Mutating a nanobody against an Afifella DUF1902 protein

The starting design was a nanobody that lay along an exposed strand of its target, a DUF1902 domain-containing protein from an unclassified Afifella. All structures and binding outcomes here came from prediction, and none from experiment.

Target sequence: MTESSTHSIEITADWDPEARVWVAVSEDVPGLVVEARSVDTLVAEIEALIPQLLRANGHHSDAPAGIEYHLTAHVRSTLSAAA

Starting nanobody: QVQLQESGGGLVMTGGSLRLSCAVSGRTDSTFAVAWFRQAPGKEREFVSGMTWRTGYTYSADSVKDRFTISRDKTKNTVYLQMNSLKPEDTAVYYCAAAKLSRWVILNVEGLWDYWGQGTQVTVSS

Predicted structure:
Amino acid sequence: MTESSTHSIEITADWDPEARVWVAVSEDVPGLVVEARSVDTLVAEIEALIPQLLRANGHHSDAPAGIEYHLTAHVRSTLSAAA
Amino acid sequence: QVQLQESGGGLVMTGGSLRLSCAVSGRTDSTFAVAWFRQAPGKEREFVSGMTWRTGYTYSADSVKDRFTISRDKTKNTVYLQMNSLKPEDTAVYYCAAAKLSRWVILNVEGLWDYWGQGTQVTVSS
Repeated sequence: MTESSTHSIEITADWDPEARVWVAVSEDVPGLVVEARSVDTLVAEIEALIPQLLRANGHHSDAPAGIEYHLTAHVRSTLSAAA
Repeated sequence: QVQLQESGGGLVMTGGSLRLSCAVSGRTDSTFAVAWFRQAPGKEREFVSGMTWRTGYTYSADSVKDRFTISRDKTKNTVYLQMNSLKPEDTAVYYCAAAKLSRWVILNVEGLWDYWGQGTQVTVSS
């Protein structure tokens, strides 16, 4: 474990089968909710959003060299056992 | 254009309960999220609780998360705030707010809300 300079944002996404969208939230950005119909769109929204969040939170010239995010996506579903 | 109308405020004793309602009308199909904010006399307006309209994700301020519950009834286009175990420090004007045109929101950030109601007074007496 030689790398300790990562600045990571943990994002968890869950599929909402009734609304048919992914819902992404983060404990690292309390109150953030992102909704998207596909994982590709979700990733695009997250990557557009993070720089705006860093500016709004006062990250200036001494910001880290890069921002890493980890996206974990879950689908939970129930299948009929009577097949 | 979205219009918001709060109701259900009033005077209640410490330990009591109230349910606030926020009726959402107009172009409701573009509403992404709804939230409650409150402002006590001489204080800045603060976030209380919010939710996304379509998916029902909720987030509440730490000071109220064990006592207040936000919910919605899609058939009535109404958002509710159930307030239990009320304290004198909960005394404030409560505002409903709505955000449109977003695939994202930060529910507790005041500047992201497009529409605001006129507010309803909640007074908690000892």

Numbering runs sequentially along each chain, without an antibody scheme. In the nanobody's CDR3 loop, R103, V105 and L107 formed backbone hydrogen bonds with target E35, V33 and G31, like neighboring strands of a sheet. Between them, W104 and I106 reached toward target helix residues L49 and L53. CDR2 covered the adjoining strands and loops, while F32 in CDR1 met target E35. Mutations always refer to the nanobody, and each variant was built from and compared with the working design, the best so far.

The first variant was Y57→P + L107→G. Y57 had rested on target V25 and V33, and L107 also covered V33. It was predicted to bind worse, with no reliable placement on the target. Both mutations removed hydrophobic bulk, and proline and glycine often disturb strands, so either could have been responsible.

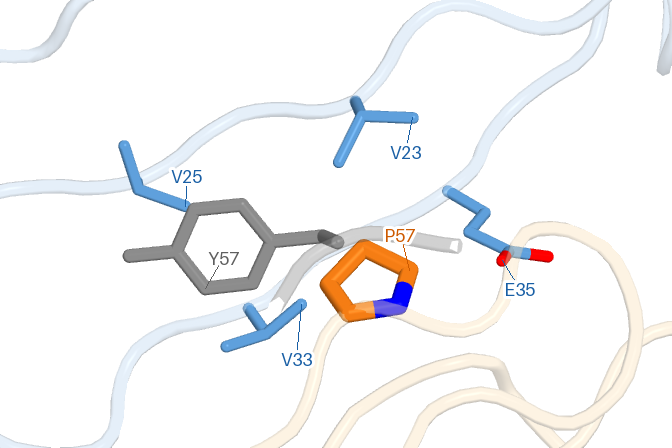
Y57→P near target V23, V25, V33 and E35, with the old side chain gray, the new one orange and target residues blue. Each close-up shows one of several predicted models, with close polar atoms joined by dashes; a bond that most other predictions lack is treated as absent in the text.

F32→D + R103→F replaced residues touching target E35 and E45, respectively. Predicted binding was about the same, and the starting design stayed. D32 lost contact, but F103 still reached E45 and kept the backbone bond, which needs no particular side chain.

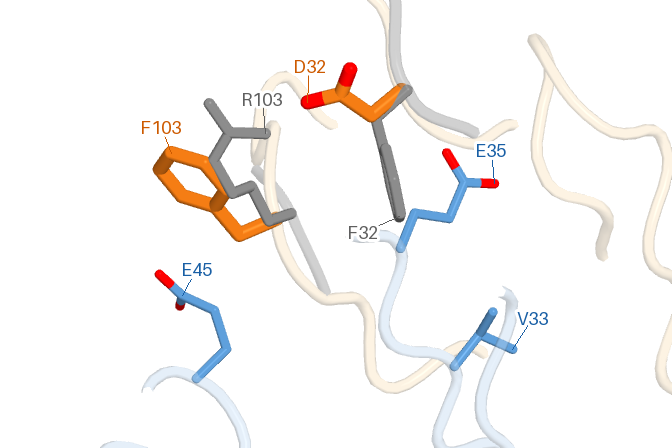
R103→F and F32→D with target V33, E35 and E45.

In T55→I + V105→I + L107→N, two backbone-paired residues changed along with T55, which touched target D16 and V23 and hydrogen-bonded to E35. The calculation disfavored this variant and found no dependable binding arrangement. Losing the threonine hydroxyl or putting polar asparagine over V33 may have been costly.

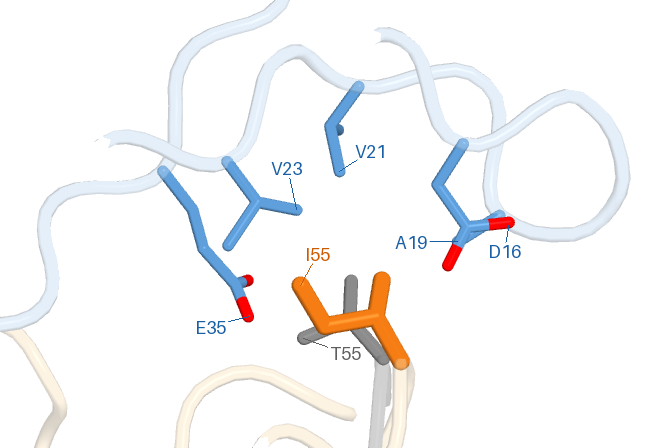
T55→I, overlaid on the earlier design's pose, near target D16, V23 and E35.

V105→I + L112→E altered the residue paired with target V33 and one with no lasting target contact. Predicted binding was much stronger, and this became the working design. I105 kept the backbone bond and E112 stayed off the target, so the contacts did not explain the gain. Isoleucine, like valine, branches at its beta carbon and suits strands, but neither mutation was tested alone.

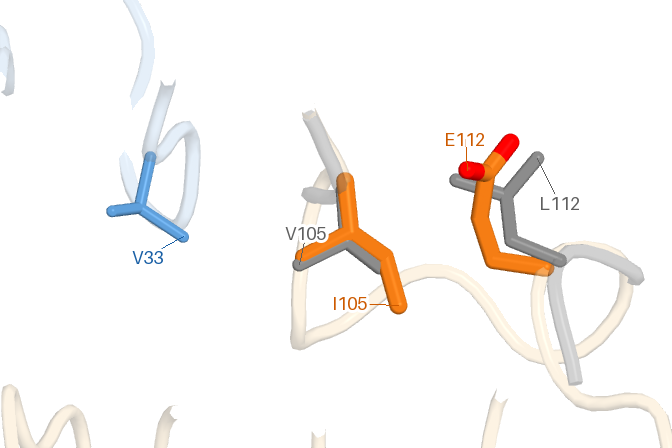
V105→I and L112→E, shown with target V33.

Next came F32→Q + Y59→T, replacing aromatic rings that lay against target E35 and the P30–G31 loop, respectively. The pair was predicted to weaken binding greatly. Q32 lost contact, T59 only grazed G31, and the backbone bond from R103 to E35 disappeared. The smaller side chains may have left the strand pairing less well supported.

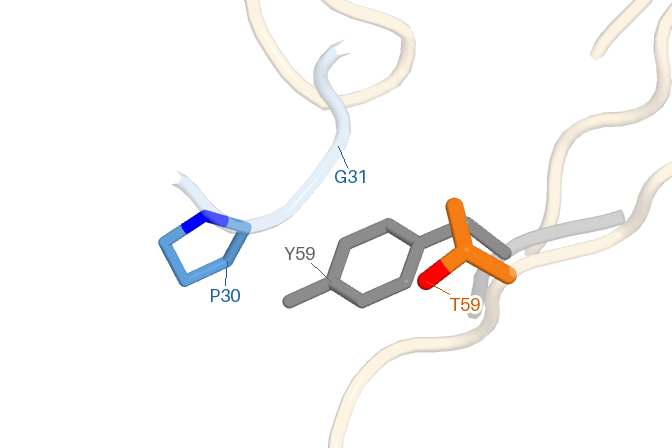
Y59→T beside target P30 and G31.

T31→N + I106→V changed a residue without persistent target contact and one touching target G31 and L32. Predicted binding hardly moved, and the pair was not kept. The shorter V106 retained only G31, while nanobody W104 picked up L32, perhaps compensating. Nanobody F32 lost its contact with E35.

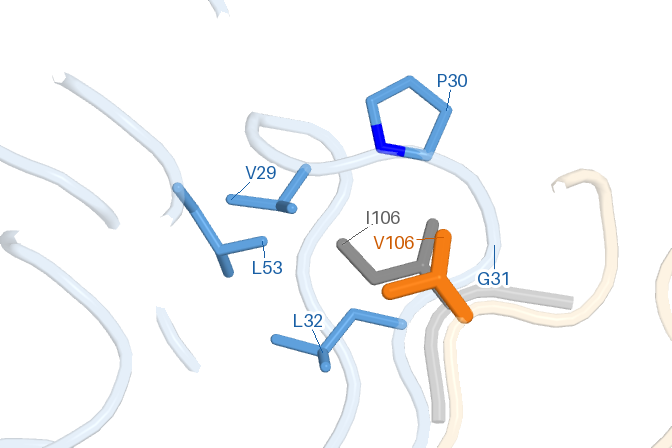
I106→V near target G31, L32 and L53.

F32→M + Y59→L + R103→K involved the contacts with target E35 and P30–G31, plus a salt bridge that R103 now made to E45. The calculation showed no clear preference, so the working design stood. Methionine still met E35, and lysine, also positive, preserved the bridge. L59 merely brushed G31, showing that the tyrosine could be spared in this combination.

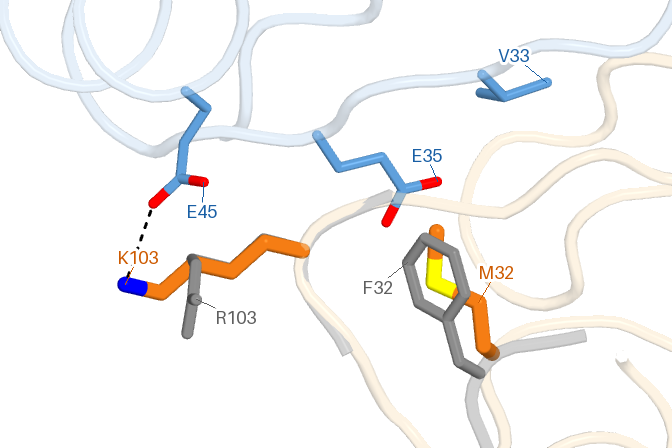
R103→K and F32→M with target V33, E35 and E45.

Y59→M + I105→T + N108→H changed the tyrosine on target P30–G31, the residue paired with V33, and an asparagine that skimmed P30 and G31. This variant was predicted to bind far worse and could not be placed with confidence. Threonine keeps beta branching but is more polar than isoleucine, one possible cause among the three mutations.

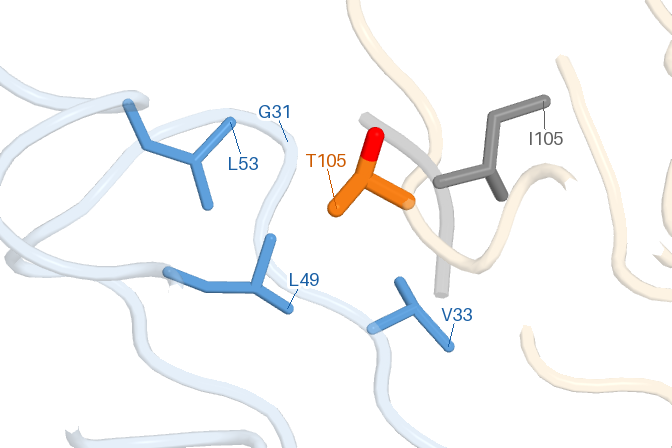
I105→T near target G31, V33, L49 and L53.

T31→N + R103→G + I106→V revisited the earlier pair, at a noncontacting position and beside target G31 and L32, while also removing the arginine that bridged to E45. Predicted binding was stronger, and all three mutations entered the working design. G103 lost E45 but kept its backbone bond to E35, which gained a hydrogen bond from nanobody T52 and a contact from L101 while losing F32. Since the pair alone had been neutral, glycine made the difference in this background, possibly by letting the loops settle differently around E35.

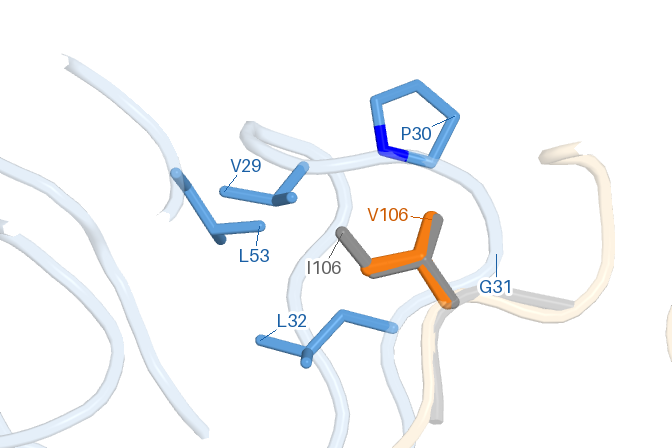
I106→V among target P30, G31, L32 and L53.

Y57→W + G103→F enlarged the ring over target V25 and V33 and gave a side chain to the glycine paired with E35. Predicted binding was essentially unchanged, and neither was adopted. W57 additionally reached V23, and F103 touched T41 and E45. Both rings apparently fitted, but more contact brought no net advantage.

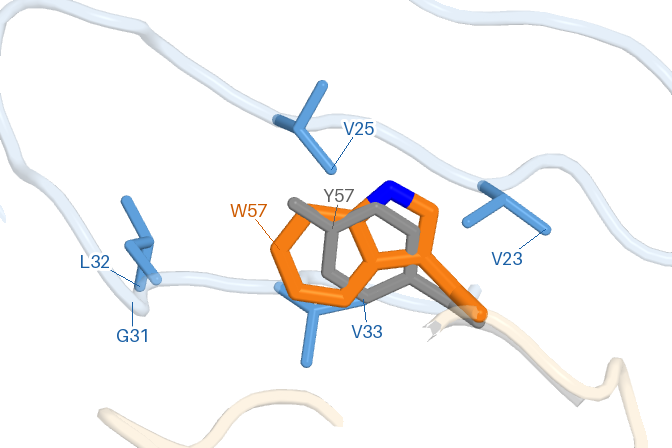
Y57→W over target V23, V25 and V33.

With Y59→L + G103→N + L107→H, mutations fell on the ring against target P30–G31 and the residues paired with E35 and G31. Predicted binding was much weaker, and no trustworthy pose emerged. Leucine at 59 had been tolerated before, pointing toward the other mutations. Polar histidine may have been a poor replacement for L107 over hydrophobic V33.

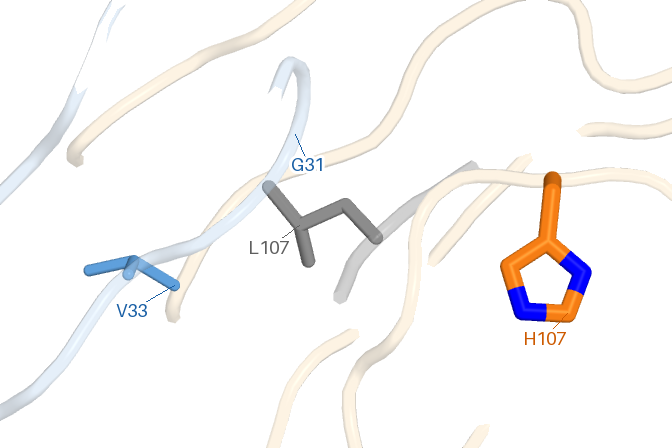
L107→H, overlaid on the earlier design's pose, beside target G31 and V33.

G103→L + I105→L changed the backbone partners of target E35 and V33. The variant was predicted to bind worse. Both backbone bonds survived and L103 reached E45, but nanobody T52 lost its hydrogen bond to E35. That loss, or leucine's lack of beta branching at 105, could have contributed.

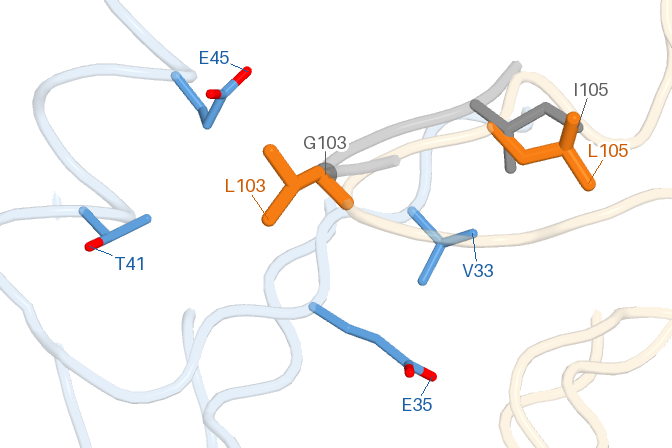
G103→L and I105→L with target V33, E35, T41 and E45.

Y57→W + I105→H again replaced the tyrosine over target V25 and V33, this time with the isoleucine paired to V33. The calculation strongly disfavored it. W57 touched V25, G31 and V33, and H105 kept the backbone bond, but nanobody L101 left E35. Because tryptophan had been tolerated earlier, histidine was the likelier cause, suggesting that the side chain at 105 mattered beyond the pairing itself.

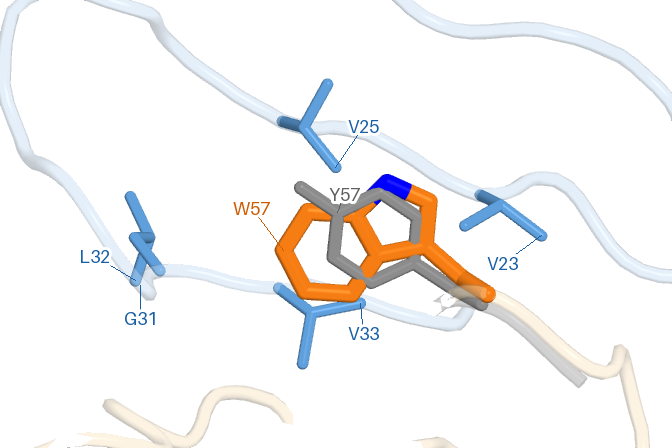
Y57→W near target V25, G31 and V33.

T55→D + Y57→I + I105→M replaced the threonine between target D16 and E35, the ring over V25 and V33, and the backbone partner of V33. These mutations were predicted to weaken binding sharply. D55 put negative charge near both acidic residues, I57 touched only V23, and nanobody T52 lost its bond to E35. Repulsion and poorer hydrophobic cover were both plausible causes.

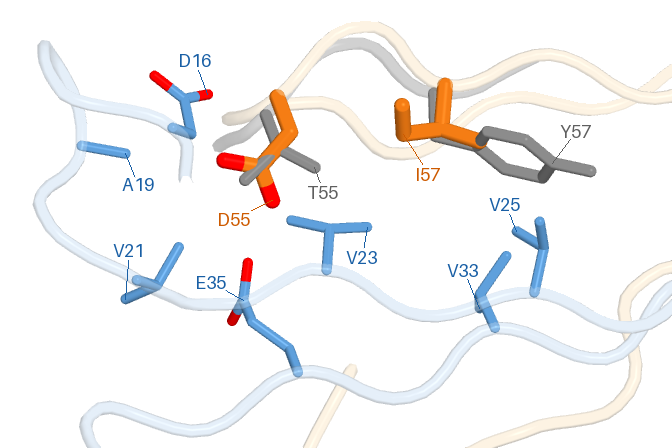
T55→D and Y57→I near target D16, V23, V25, V33 and E35.

In R54→Y + L107→Y, the arginine had touched target A19 and now formed a salt bridge with E35, while the leucine covered V33. Predicted binding was far weaker. Y54 retained A19 but could not supply the charge, and Y107 kept its backbone bond while touching G31 and V33. A new hydrogen bond from nanobody N31 to E35 seemingly could not offset the lost bridge or the added bulk.

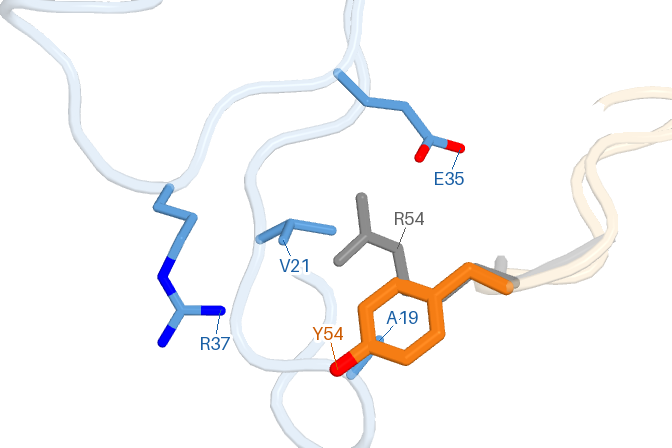
R54→Y near target A19, V21, E35 and R37.

R54→K + T55→S + I105→T made modest chemical changes to two side chains bonded to target E35 and to the partner of V33. The result was predicted to bind much worse. K54 formed no salt bridge despite its charge, and S55 kept its hydrogen bond but lost the close fit against D16, V23 and E35. Arginine's reach and threonine's methyl group may both have mattered, although T105 was also a suspect.

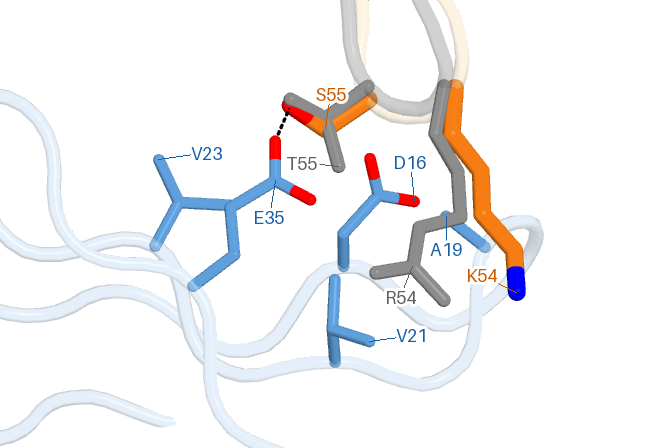
T55→S and R54→K near target D16, A19, V23 and E35.

T55→V + Y59→F + V106→G altered residues touching target D16, V23 and E35, the P30–G31 loop, and G31, respectively. The calculation disfavored the combination by a wide margin. F59 kept its contacts, but G106 made only faint ones. V55 resembled threonine in shape without its hydroxyl, and both its bond to E35 and the R54 salt bridge vanished, suggesting that these interactions supported each other.

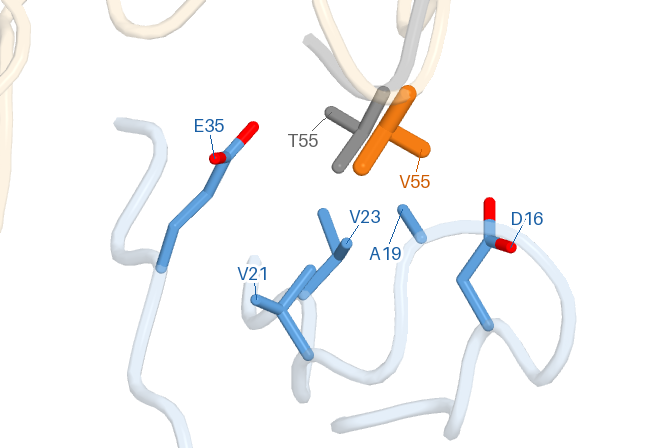
T55→V near target D16, V23 and E35.

Y59→N + G103→W + N108→A changed the two residues beside target P30–G31 and the glycine paired with E35. Predicted binding was considerably weaker. N59 retained only G31, A108 lost contact, and although W103 reached E45, nanobody T52 lost its bond to E35. Since phenylalanine had fitted at 103, bulk alone was an unconvincing explanation, and reduced cover of the loop may have contributed.

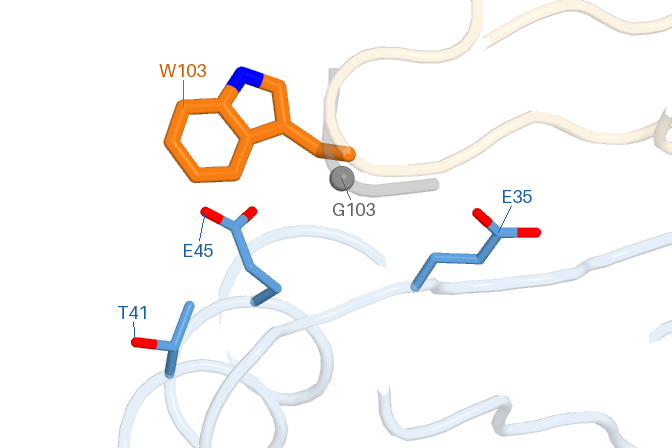
G103→W near target E35, T41 and E45.

T52→I + G103→S replaced a threonine that touched target V33 and hydrogen-bonded to E35, along with E35's backbone partner. This pair was predicted to bind far worse. S103 gained a hydrogen bond to E45, but I52 kept only V33, and nanobody T55 also lost its hold on E35. The polar network around E35 probably counted for more than the new bond.

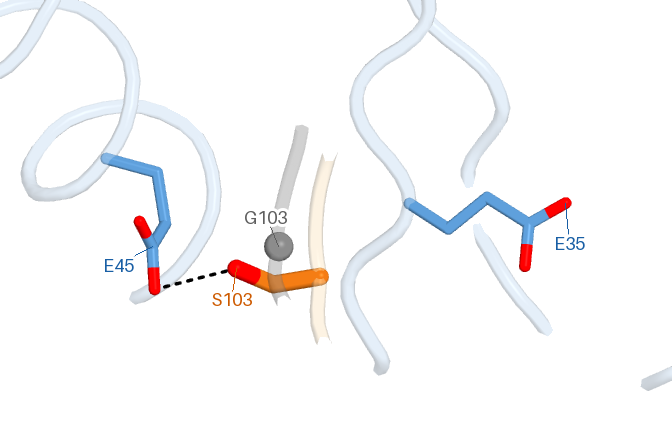
G103→S beside target E35 and E45.

The best design overall carried T31→N + R103→G + V105→I + I106→V + L112→E. It was predicted to bind much better than the start, with a confidently modelled interface.

Final nanobody: QVQLQESGGGLVMTGGSLRLSCAVSGRTDSNFAVAWFRQAPGKEREFVSGMTWRTGYTYSADSVKDRFTISRDKTKNTVYLQMNSLKPEDTAVYYCAAAKLSGWIVLNVEGEWDYWGQGTQVTVSS

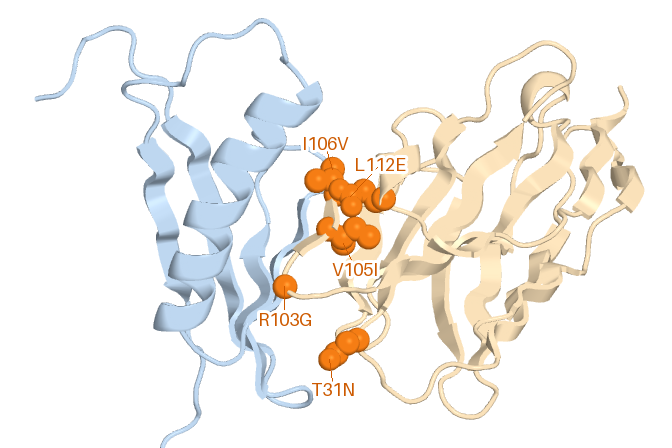
The final complex, with the target pale blue, the nanobody pale orange and side chains that differ from the start as orange spheres.

For this target, the predictions favored backbone pairing from nanobody positions 103, 105 and 107 to target E35, V33 and G31. Glycine served at 103, where reaching E45 was unnecessary and phenylalanine was tolerated. They favored isoleucine at 105, gained together with E112, and a small hydrophobic residue sufficed at 106. W104, never mutated, covered target L32, V34, L49 and Q52.

The predictions also favored surrounding target E35 with the hydroxyls of T52 and T55 and the positive charge of R54. The target's valine patch suited an aromatic ring at 57 and leucine at 107, with tyrosine at 59 the safest cover for P30–G31. Changes to avoid were negative charge at 55, loss of the E35 partners, and polar replacements at 105 or 107, though these lessons came from combined mutations whose individual costs remained uncertain.